# Reshaping a minibinder for a Kineococcus acetyltransferase

The target was a GNAT family acetyltransferase from Kineococcus, possibly one domain of the full protein: MIVRAMAPGDALAVAEFQTRTWDECYADLVPRAYLDAQRVPERFARWSRTLRTGARGCALAEVGGVVVGAVSWVPGELKSLYVAAGHRGSGVADRLLEHAIGTSSSTLWVFRDNARARRFYARHRFSVVDGSERVDAGTGVPEVQMSRP

The starting design was a 71-residue minibinder: MKEIKKKNNGLSLEELVELAKKEFAEEIKSSDSDKIYKYAVVEYKGKTLVMLFYKENGKLKVYVILFPNKQ

Co-folded model of the target and the binder:
């Protein structure tokens, strides 16, 4: 397993990975209409913009040339972390989080009802920020902020 | 996946899209899979044009993104 920074040429492979992973892992967390509207072209456009503007730090994990995880962040905030269903519990998420933010203080937003992700972040010293619940504008799904010092 | 880097010396945006379509048309049309994606990156009047080519319902589609600046 290799963890490395993304380059603009990775946008398509990451979009394909994200689309597959969301179909497999997020069907019970977000509306079906959201999944149906967010396919490879839409995700490719967003990754292309992110990678070409340098708006975020971005890294991926790969096994045998296949993307199995992706992470993005800005100073002080983890923006996204996705891992393929078949690689959950394999240390991929831990490696990506370490690459992105190491031991630094950080915040993040996570779907309120994503218990698995919340447990993962708790193991990495994140705690829910009291009173933080909001509705994610894109999905319409409740999310909470977590932070670690 | 191929990145095509060309400078535009008088081609219109439509002409650049058509040129890129020709680069990928045969490969995408000959594929049995609607999951085949190709993209091109082209310089257009000092900006970066990114185009994604794919098949949808048997038809060639193009998704075009224009990035405003090369600094």
């Amino acid at each position: 397993m290799i963890v490395r920074a993304m380059a603009p040429g990775d946008a398509l492979a990451v979009a394909e990975f994200q689309t597959r992973t969301w179909d497999e892992c997020y069907a019970d967390l977000v509306p079906r209409a959201y999944l149906d509207a967010q396919r490879v072209p839409e995700r490719f456009a967003r990754w292309s913009r992110t990678l070409r503007t340098g708006a975020r730090g971005c890294a991926l994990a790969e096994v045998g040339g296949v993307v199995v995880g992706a992470v993005s962040w800005v100073p002080g905030e983890l923006k996204s972390l996705y891992v393929a269903a078949g690689h959950r519990g394999s240390g991929v998420a831990d490696r990506l989080l370490e690459h992105a933010i190491g031991t630094s203080s950080s915040t993040l937003w996570v779907f309120r009802d994503n218990a698995r992700a919340r447990r993962f972040y708790a193991r990495h010293r994140f705690s829910v920020v009291d009173g933080s619940e909001r509705v994610d504008a894109g999905t319409g799904v409740p999310e909470v902020q977590m932070s670690r010092p | 996946m191929k990145e095509i880097k060309k400078k535009n010396n008088g081609l219109s945006l439509e002409e650049l899209v058509e040129l890129a379509k020709k680069e990928f048309a045969e490969e995408i049309k000959s594929s049995d899979s609607d999951k085949i994606y190709k993209y091109a990156v082209v310089e257009y009047k000092g900006k970066t044009l990114v185009m994604l080519f794919y098949k949808e319902n048997g038809k060639l589609k193009v998704y075009v993104i224009l990035f405003p600046n090369k600094q």

The site lay on the target's helices. Leu12, Val40, Pro41, Phe44 and Ala45 offered a largely nonpolar surface, accompanied by polar Ser48 and charged Glu16, Arg49 and Arg52. The binder faced it with loop residues Met1 and Tyr37 and with three strands: Tyr39 on the first; Val50, Leu52 and Tyr54 on the second; and Tyr63, Ile65 and Phe67 on the third.

Every structure and change in binding described here was computed, not measured. Each mutant was built from and compared with the working design, the top-ranked sequence at that point. All substitutions were in the binder.

## Mutant 1: Tyr37Phe and Tyr54Ile

With Tyr37Phe and Tyr54Ile together, predicted affinity fell. Tyr37 had reached from its loop to the target's Leu12, Val40 and Pro41, while Tyr54 had met Pro41 from the second strand. The mutant could not be placed reliably. Losing a hydroxyl at 37 or an aromatic ring at 54 could have been responsible, and both tyrosines stayed.

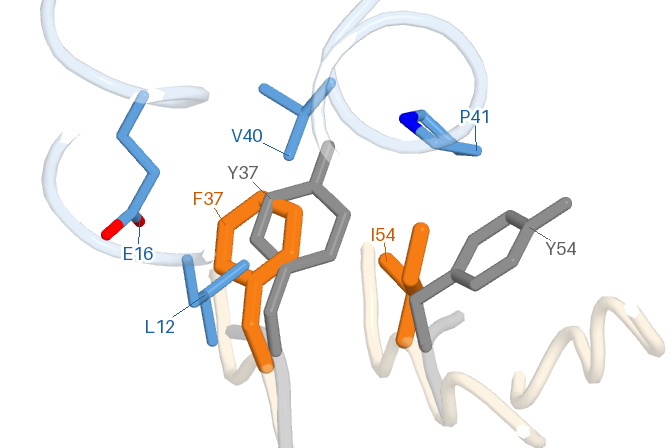
Tyr37Phe and Tyr54Ile near target Leu12, Glu16, Val40 and Pro41, with old side chains gray, new ones orange and target residues blue. Dashes in these pictures mark polar contacts in a single prediction; only those that persist from model to model count as bonds in the text.

## Mutant 2: Ile36Val

Ile36Val left the ranking essentially unchanged and was not kept. Neither side chain at this loop position touched the target consistently, which probably explains why removing one carbon mattered so little.

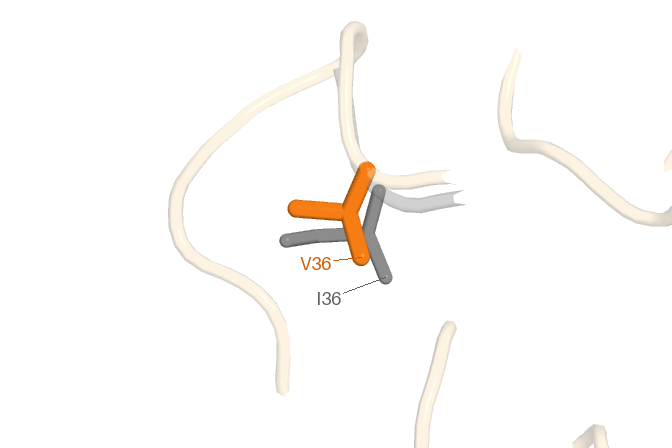
Ile36Val, with no target residue close enough to draw.

## Mutant 3: Asn57Lys

After Asn57Lys, predicted affinity held about level. The substitution added a positive charge to a loop, but lysine, like asparagine, found no lasting partner on the target. Asn57 remained.

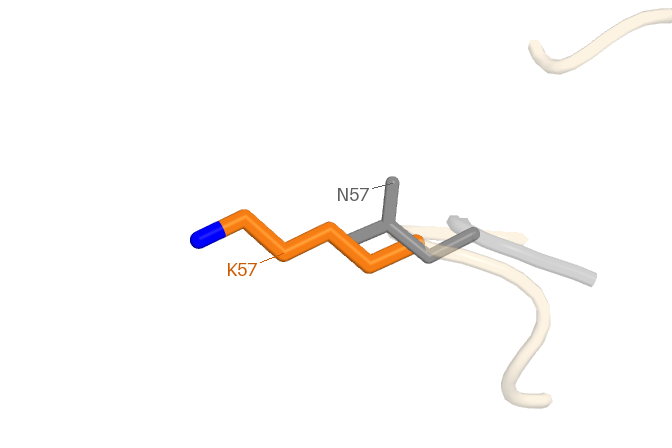
Asn57Lys, with no target residue in drawing range.

## Mutant 4: Leu52Val

Leu52Val ranked far worse and was discarded. The binder's Leu52, on the second strand, had nestled against the target's Pro41 and Phe44. With valine, no dependable binding arrangement emerged. Valine is also hydrophobic, but it is shorter and branches next to the backbone, so it may have failed to fill the same space.

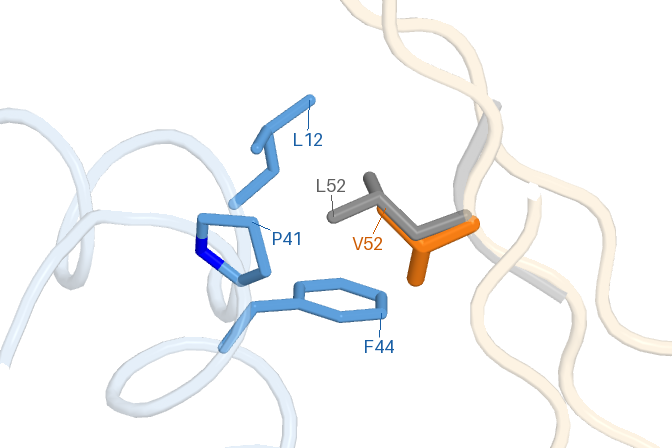
Leu52Val laid onto the earlier design's pose, beside target Leu12, Pro41 and Phe44.

## Mutant 5: Tyr39Asn

Tyr39Asn brought a large rise in predicted affinity and became the working design. Tyrosine on the first strand had touched the target's Leu12 and Phe44, whereas the smaller, polar asparagine touched only Leu12.

The binder also resettled. Its Val50 and Phe67 reached target Pro8, Val50 left target Arg52, and Ile65 traded target Phe44 and Ala45 for Ser48. One plausible reading is that the bulky ring had kept the sheet from sitting more favorably.

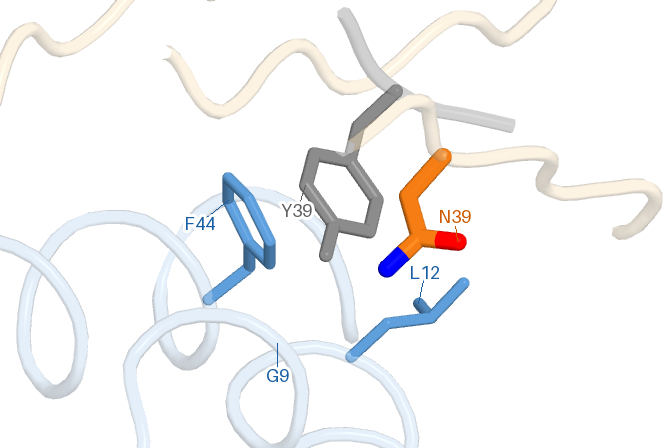
Tyr39Asn near target Gly9, Leu12 and Phe44.

## Mutant 6: Tyr37Trp

Tyr37Trp ranked far worse, so the tyrosine stayed. Its contacts with target Leu12, Val40 and Pro41 gave way to an uncertain complex. Tryptophan's larger double ring may not have fitted among those residues, suggesting that aromatic character alone was insufficient.

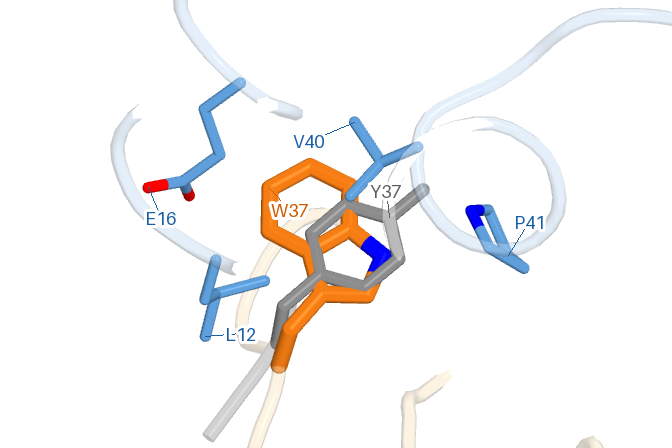
Tyr37Trp beside target Leu12, Glu16, Val40 and Pro41.

## Mutant 7: Tyr54Asp

Predicted affinity fell sharply with Tyr54Asp, which was dropped. Tyrosine had rested against target Pro41, a favorable pairing because proline's ring can lie along an aromatic face. Short, charged aspartate offers no such surface, which may explain why the mutant had no trustworthy placement.

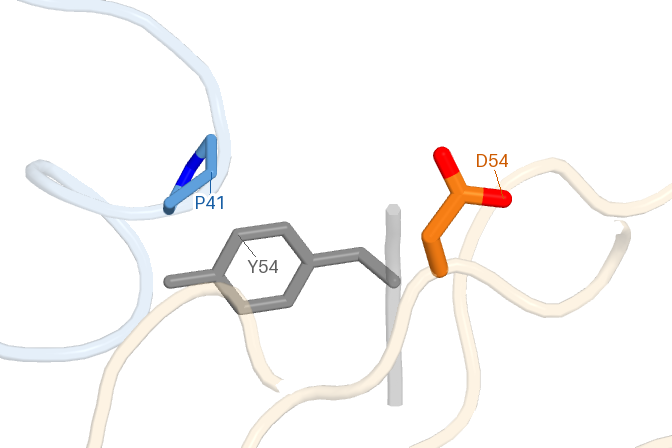
Tyr54Asp next to target Pro41.

## Mutant 8: Val50Thr and Leu52Met

Combining Val50Thr and Leu52Met on the second strand gave a design that ranked worse, and neither was kept. Methionine preserved leucine's contacts with target Leu12, Pro41 and Phe44. Threonine retained valine's contact with target Pro8 but lost Phe44. A hydroxyl in place of a methyl may have suited that nonpolar surface less well, although methionine's greater flexibility could also have cost something.

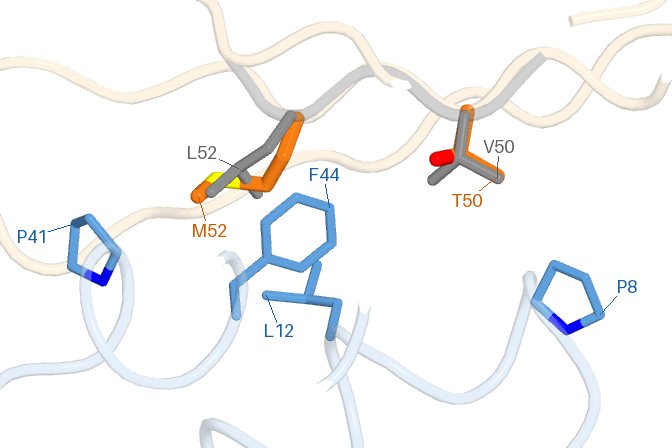
Val50Thr and Leu52Met with target Pro8, Leu12, Pro41 and Phe44.

## Mutant 9: Tyr54Arg

Tyr54Arg ranked far worse and was set aside. Where tyrosine had met target Pro41, arginine left the binding arrangement unresolved. Either charge had now fared badly here, consistent with a preference for a neutral ring against the proline.

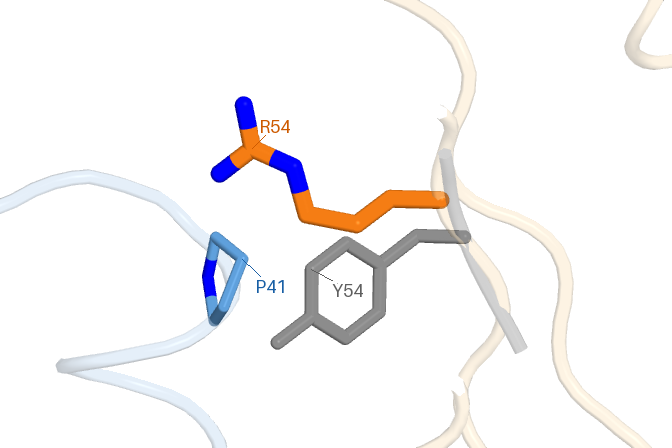
Tyr54Arg next to target Pro41.

## Mutant 10: Leu52Ile and Pro68Glu

Under Leu52Ile and Pro68Glu, predicted affinity fell steeply, and the working design stood. Leucine had touched target Leu12, Pro41 and Phe44, and the loop proline had touched target Arg52. Glutamate might in principle pair with that arginine, but the complex was too uncertain to show it. This mutant could not separate the altered branching at 52 from the loss of a rigid proline at 68.

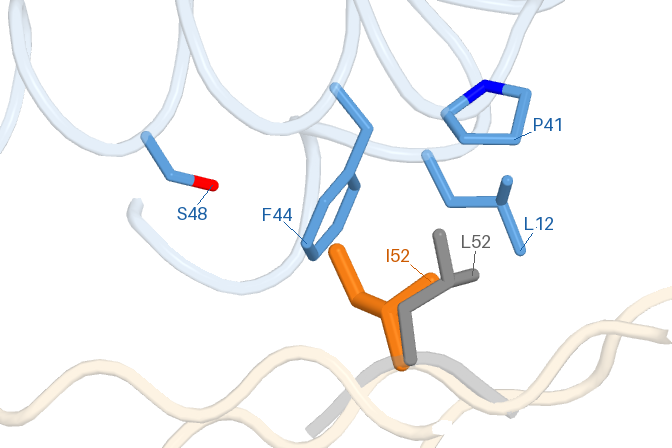
Leu52Ile laid onto the earlier design's pose, with target Leu12, Pro41, Phe44 and Ser48.

## Mutant 11: Phe67Leu

Phe67Leu ranked worse and was not adopted. From the third strand, phenylalanine had spanned target Pro8, Ser48, Leu51 and Arg52. Leucine kept Ser48 and Arg52 and added Arg49, but lost Pro8 and Leu51.

As the binder moved, its Tyr37, Asn39 and Val41 picked up target Glu16, Phe44 and Arg52, respectively, while Val50 left Pro8 and Ile65 left Ser48. The new contacts apparently did not compensate for a broad ring that could lie along an arginine.

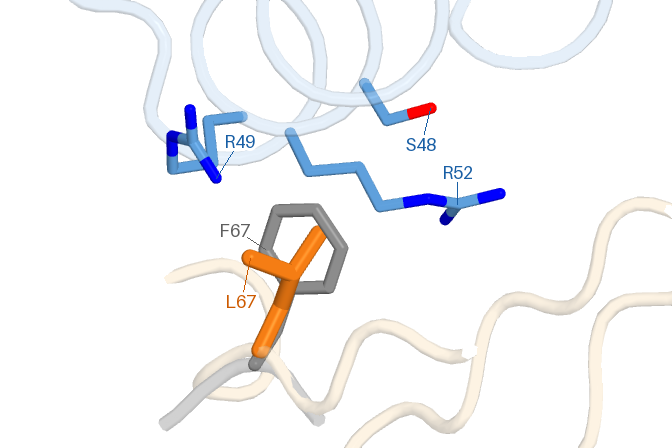
Phe67Leu with the old binder laid onto the new pose, near target Ser48, Arg49 and Arg52.

## Mutant 12: Leu52Ile

On its own, Leu52Ile caused a large fall in predicted affinity and was rejected. Isoleucine still met target Phe44 but no longer reached Leu12 or Pro41. Since leucine and isoleucine have the same atoms, shape was the likely cause. This substitution alone could have accounted for the fall in mutant 10.

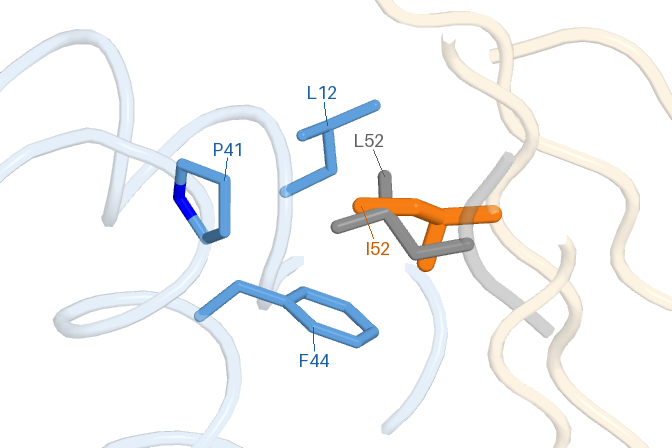
Leu52Ile among target Leu12, Pro41 and Phe44.

## Mutant 13: Asn39Arg and Tyr63Trp

The pair Asn39Arg and Tyr63Trp ranked far worse and went no further. Asparagine had touched target Leu12, and the third-strand tyrosine had covered target Pro41, Phe44 and Ala45. No convincing placement survived. Both substitutions added bulk, making crowding plausible, but neither could be singled out.

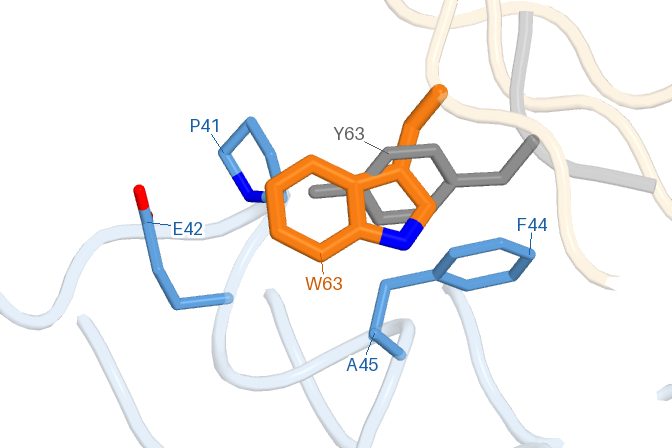
Tyr63Trp near target Pro41, Glu42, Phe44 and Ala45.

## Mutant 14: Ile65Glu

Predicted affinity rose with Ile65Glu, giving a new working design. On the third strand, isoleucine had leaned against target Ser48 and Arg52. Glutamate instead lay against target Arg49 and formed a salt bridge with it, so complementary charge probably suited this basic patch better.

The binder shifted too. Asn39 moved from target Leu12 to Phe44, and Val50 and Phe67 left target Pro8 while gaining Arg52 and Arg49, respectively. That rearrangement may have contributed.

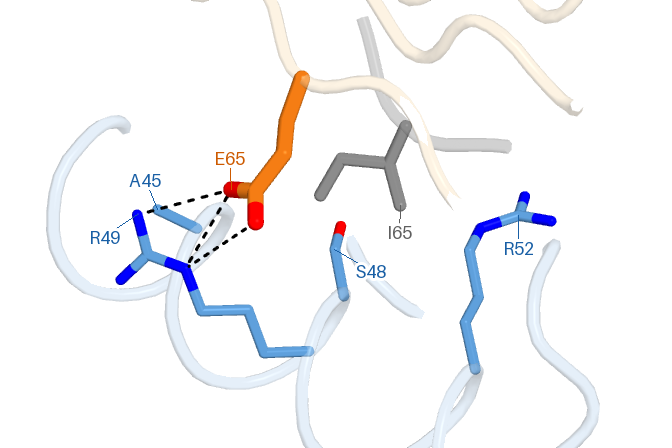
Ile65Glu with target Ala45, Ser48, Arg49 and Arg52.

## Mutant 15: Leu52Phe

Leu52Phe ranked far worse, and leucine was retained. It had fitted among target Leu12, Pro41 and Phe44, whereas the phenylalanine mutant could not be positioned with any certainty. A rigid ring was perhaps too large for a space that seemed to select for leucine's shape.

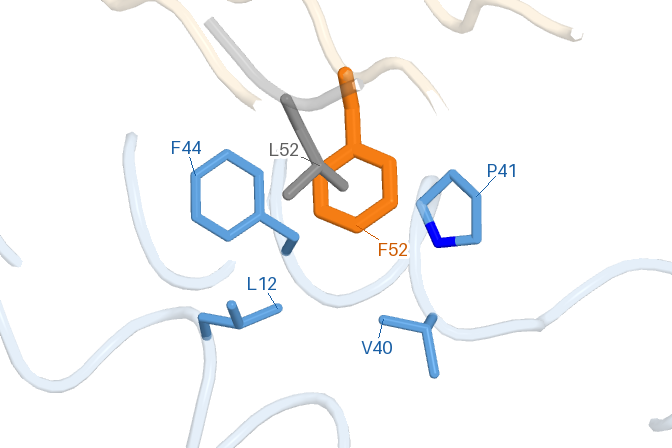
Leu52Phe beside target Leu12, Val40, Pro41 and Phe44.

## Mutant 16: Lys6Met and Ala20Gly

With Lys6Met and Ala20Gly, the design ranked better, and both were carried forward. Neither position 6, in a loop, nor position 20, in the first helix, had a persistent target contact before or after. The binder's Asn39 did regain target Leu12, but the contacts did not clearly explain the gain, particularly as glycine usually destabilizes helices. Neither substitution could be credited alone.

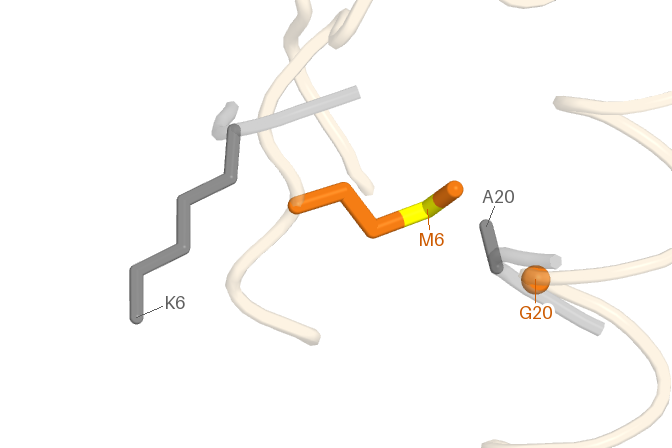
Lys6Met and Ala20Gly with the old binder laid onto the new pose and no target residue near enough to draw.

## What this target wants from a binder

The best design carried Lys6Met, Ala20Gly, Tyr39Asn and Ile65Glu, ranked far better than the start and had a confidently predicted interface: MKEIKMKNNGLSLEELVELGKKEFAEEIKSSDSDKIYKNAVVEYKGKTLVMLFYKENGKLKVYVELFPNKQ

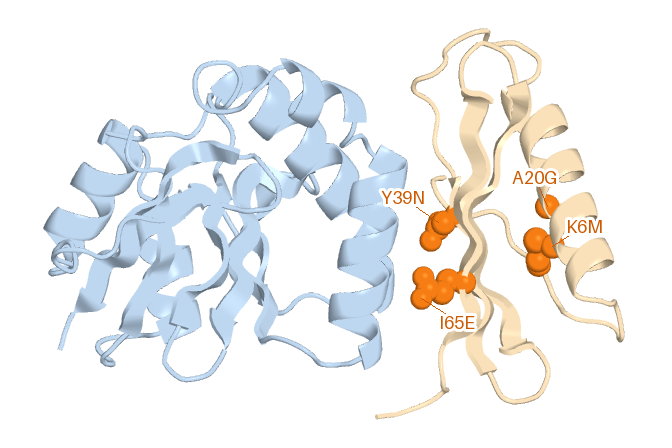
The whole final complex, with the target pale blue, the binder pale orange and side chains that differ from the start shown as orange spheres.

The predictions favored a closely fitted nonpolar center. Binder Leu52 lay among target Leu12, Pro41 and Phe44, and valine, isoleucine and phenylalanine were all poor replacements. Tyrosines at 37 and 54 met target Pro41, with Tyr37 also reaching Leu12 and Val40. Binder Val50 and Tyr63 helped cover target Phe44, though each was changed only alongside another substitution. At 39, small asparagine was strongly preferred to tyrosine.

Toward the target's arginines, the predictions favored an aromatic ring at 67 and glutamate at 65, paired with Arg49. Binder Lys2 formed another salt bridge with target Glu16, though its contribution was untested. The changes to avoid, by these predictions, were reshaping Leu52, enlarging Tyr37 to tryptophan, putting either charge at 54 and shrinking Phe67 to leucine.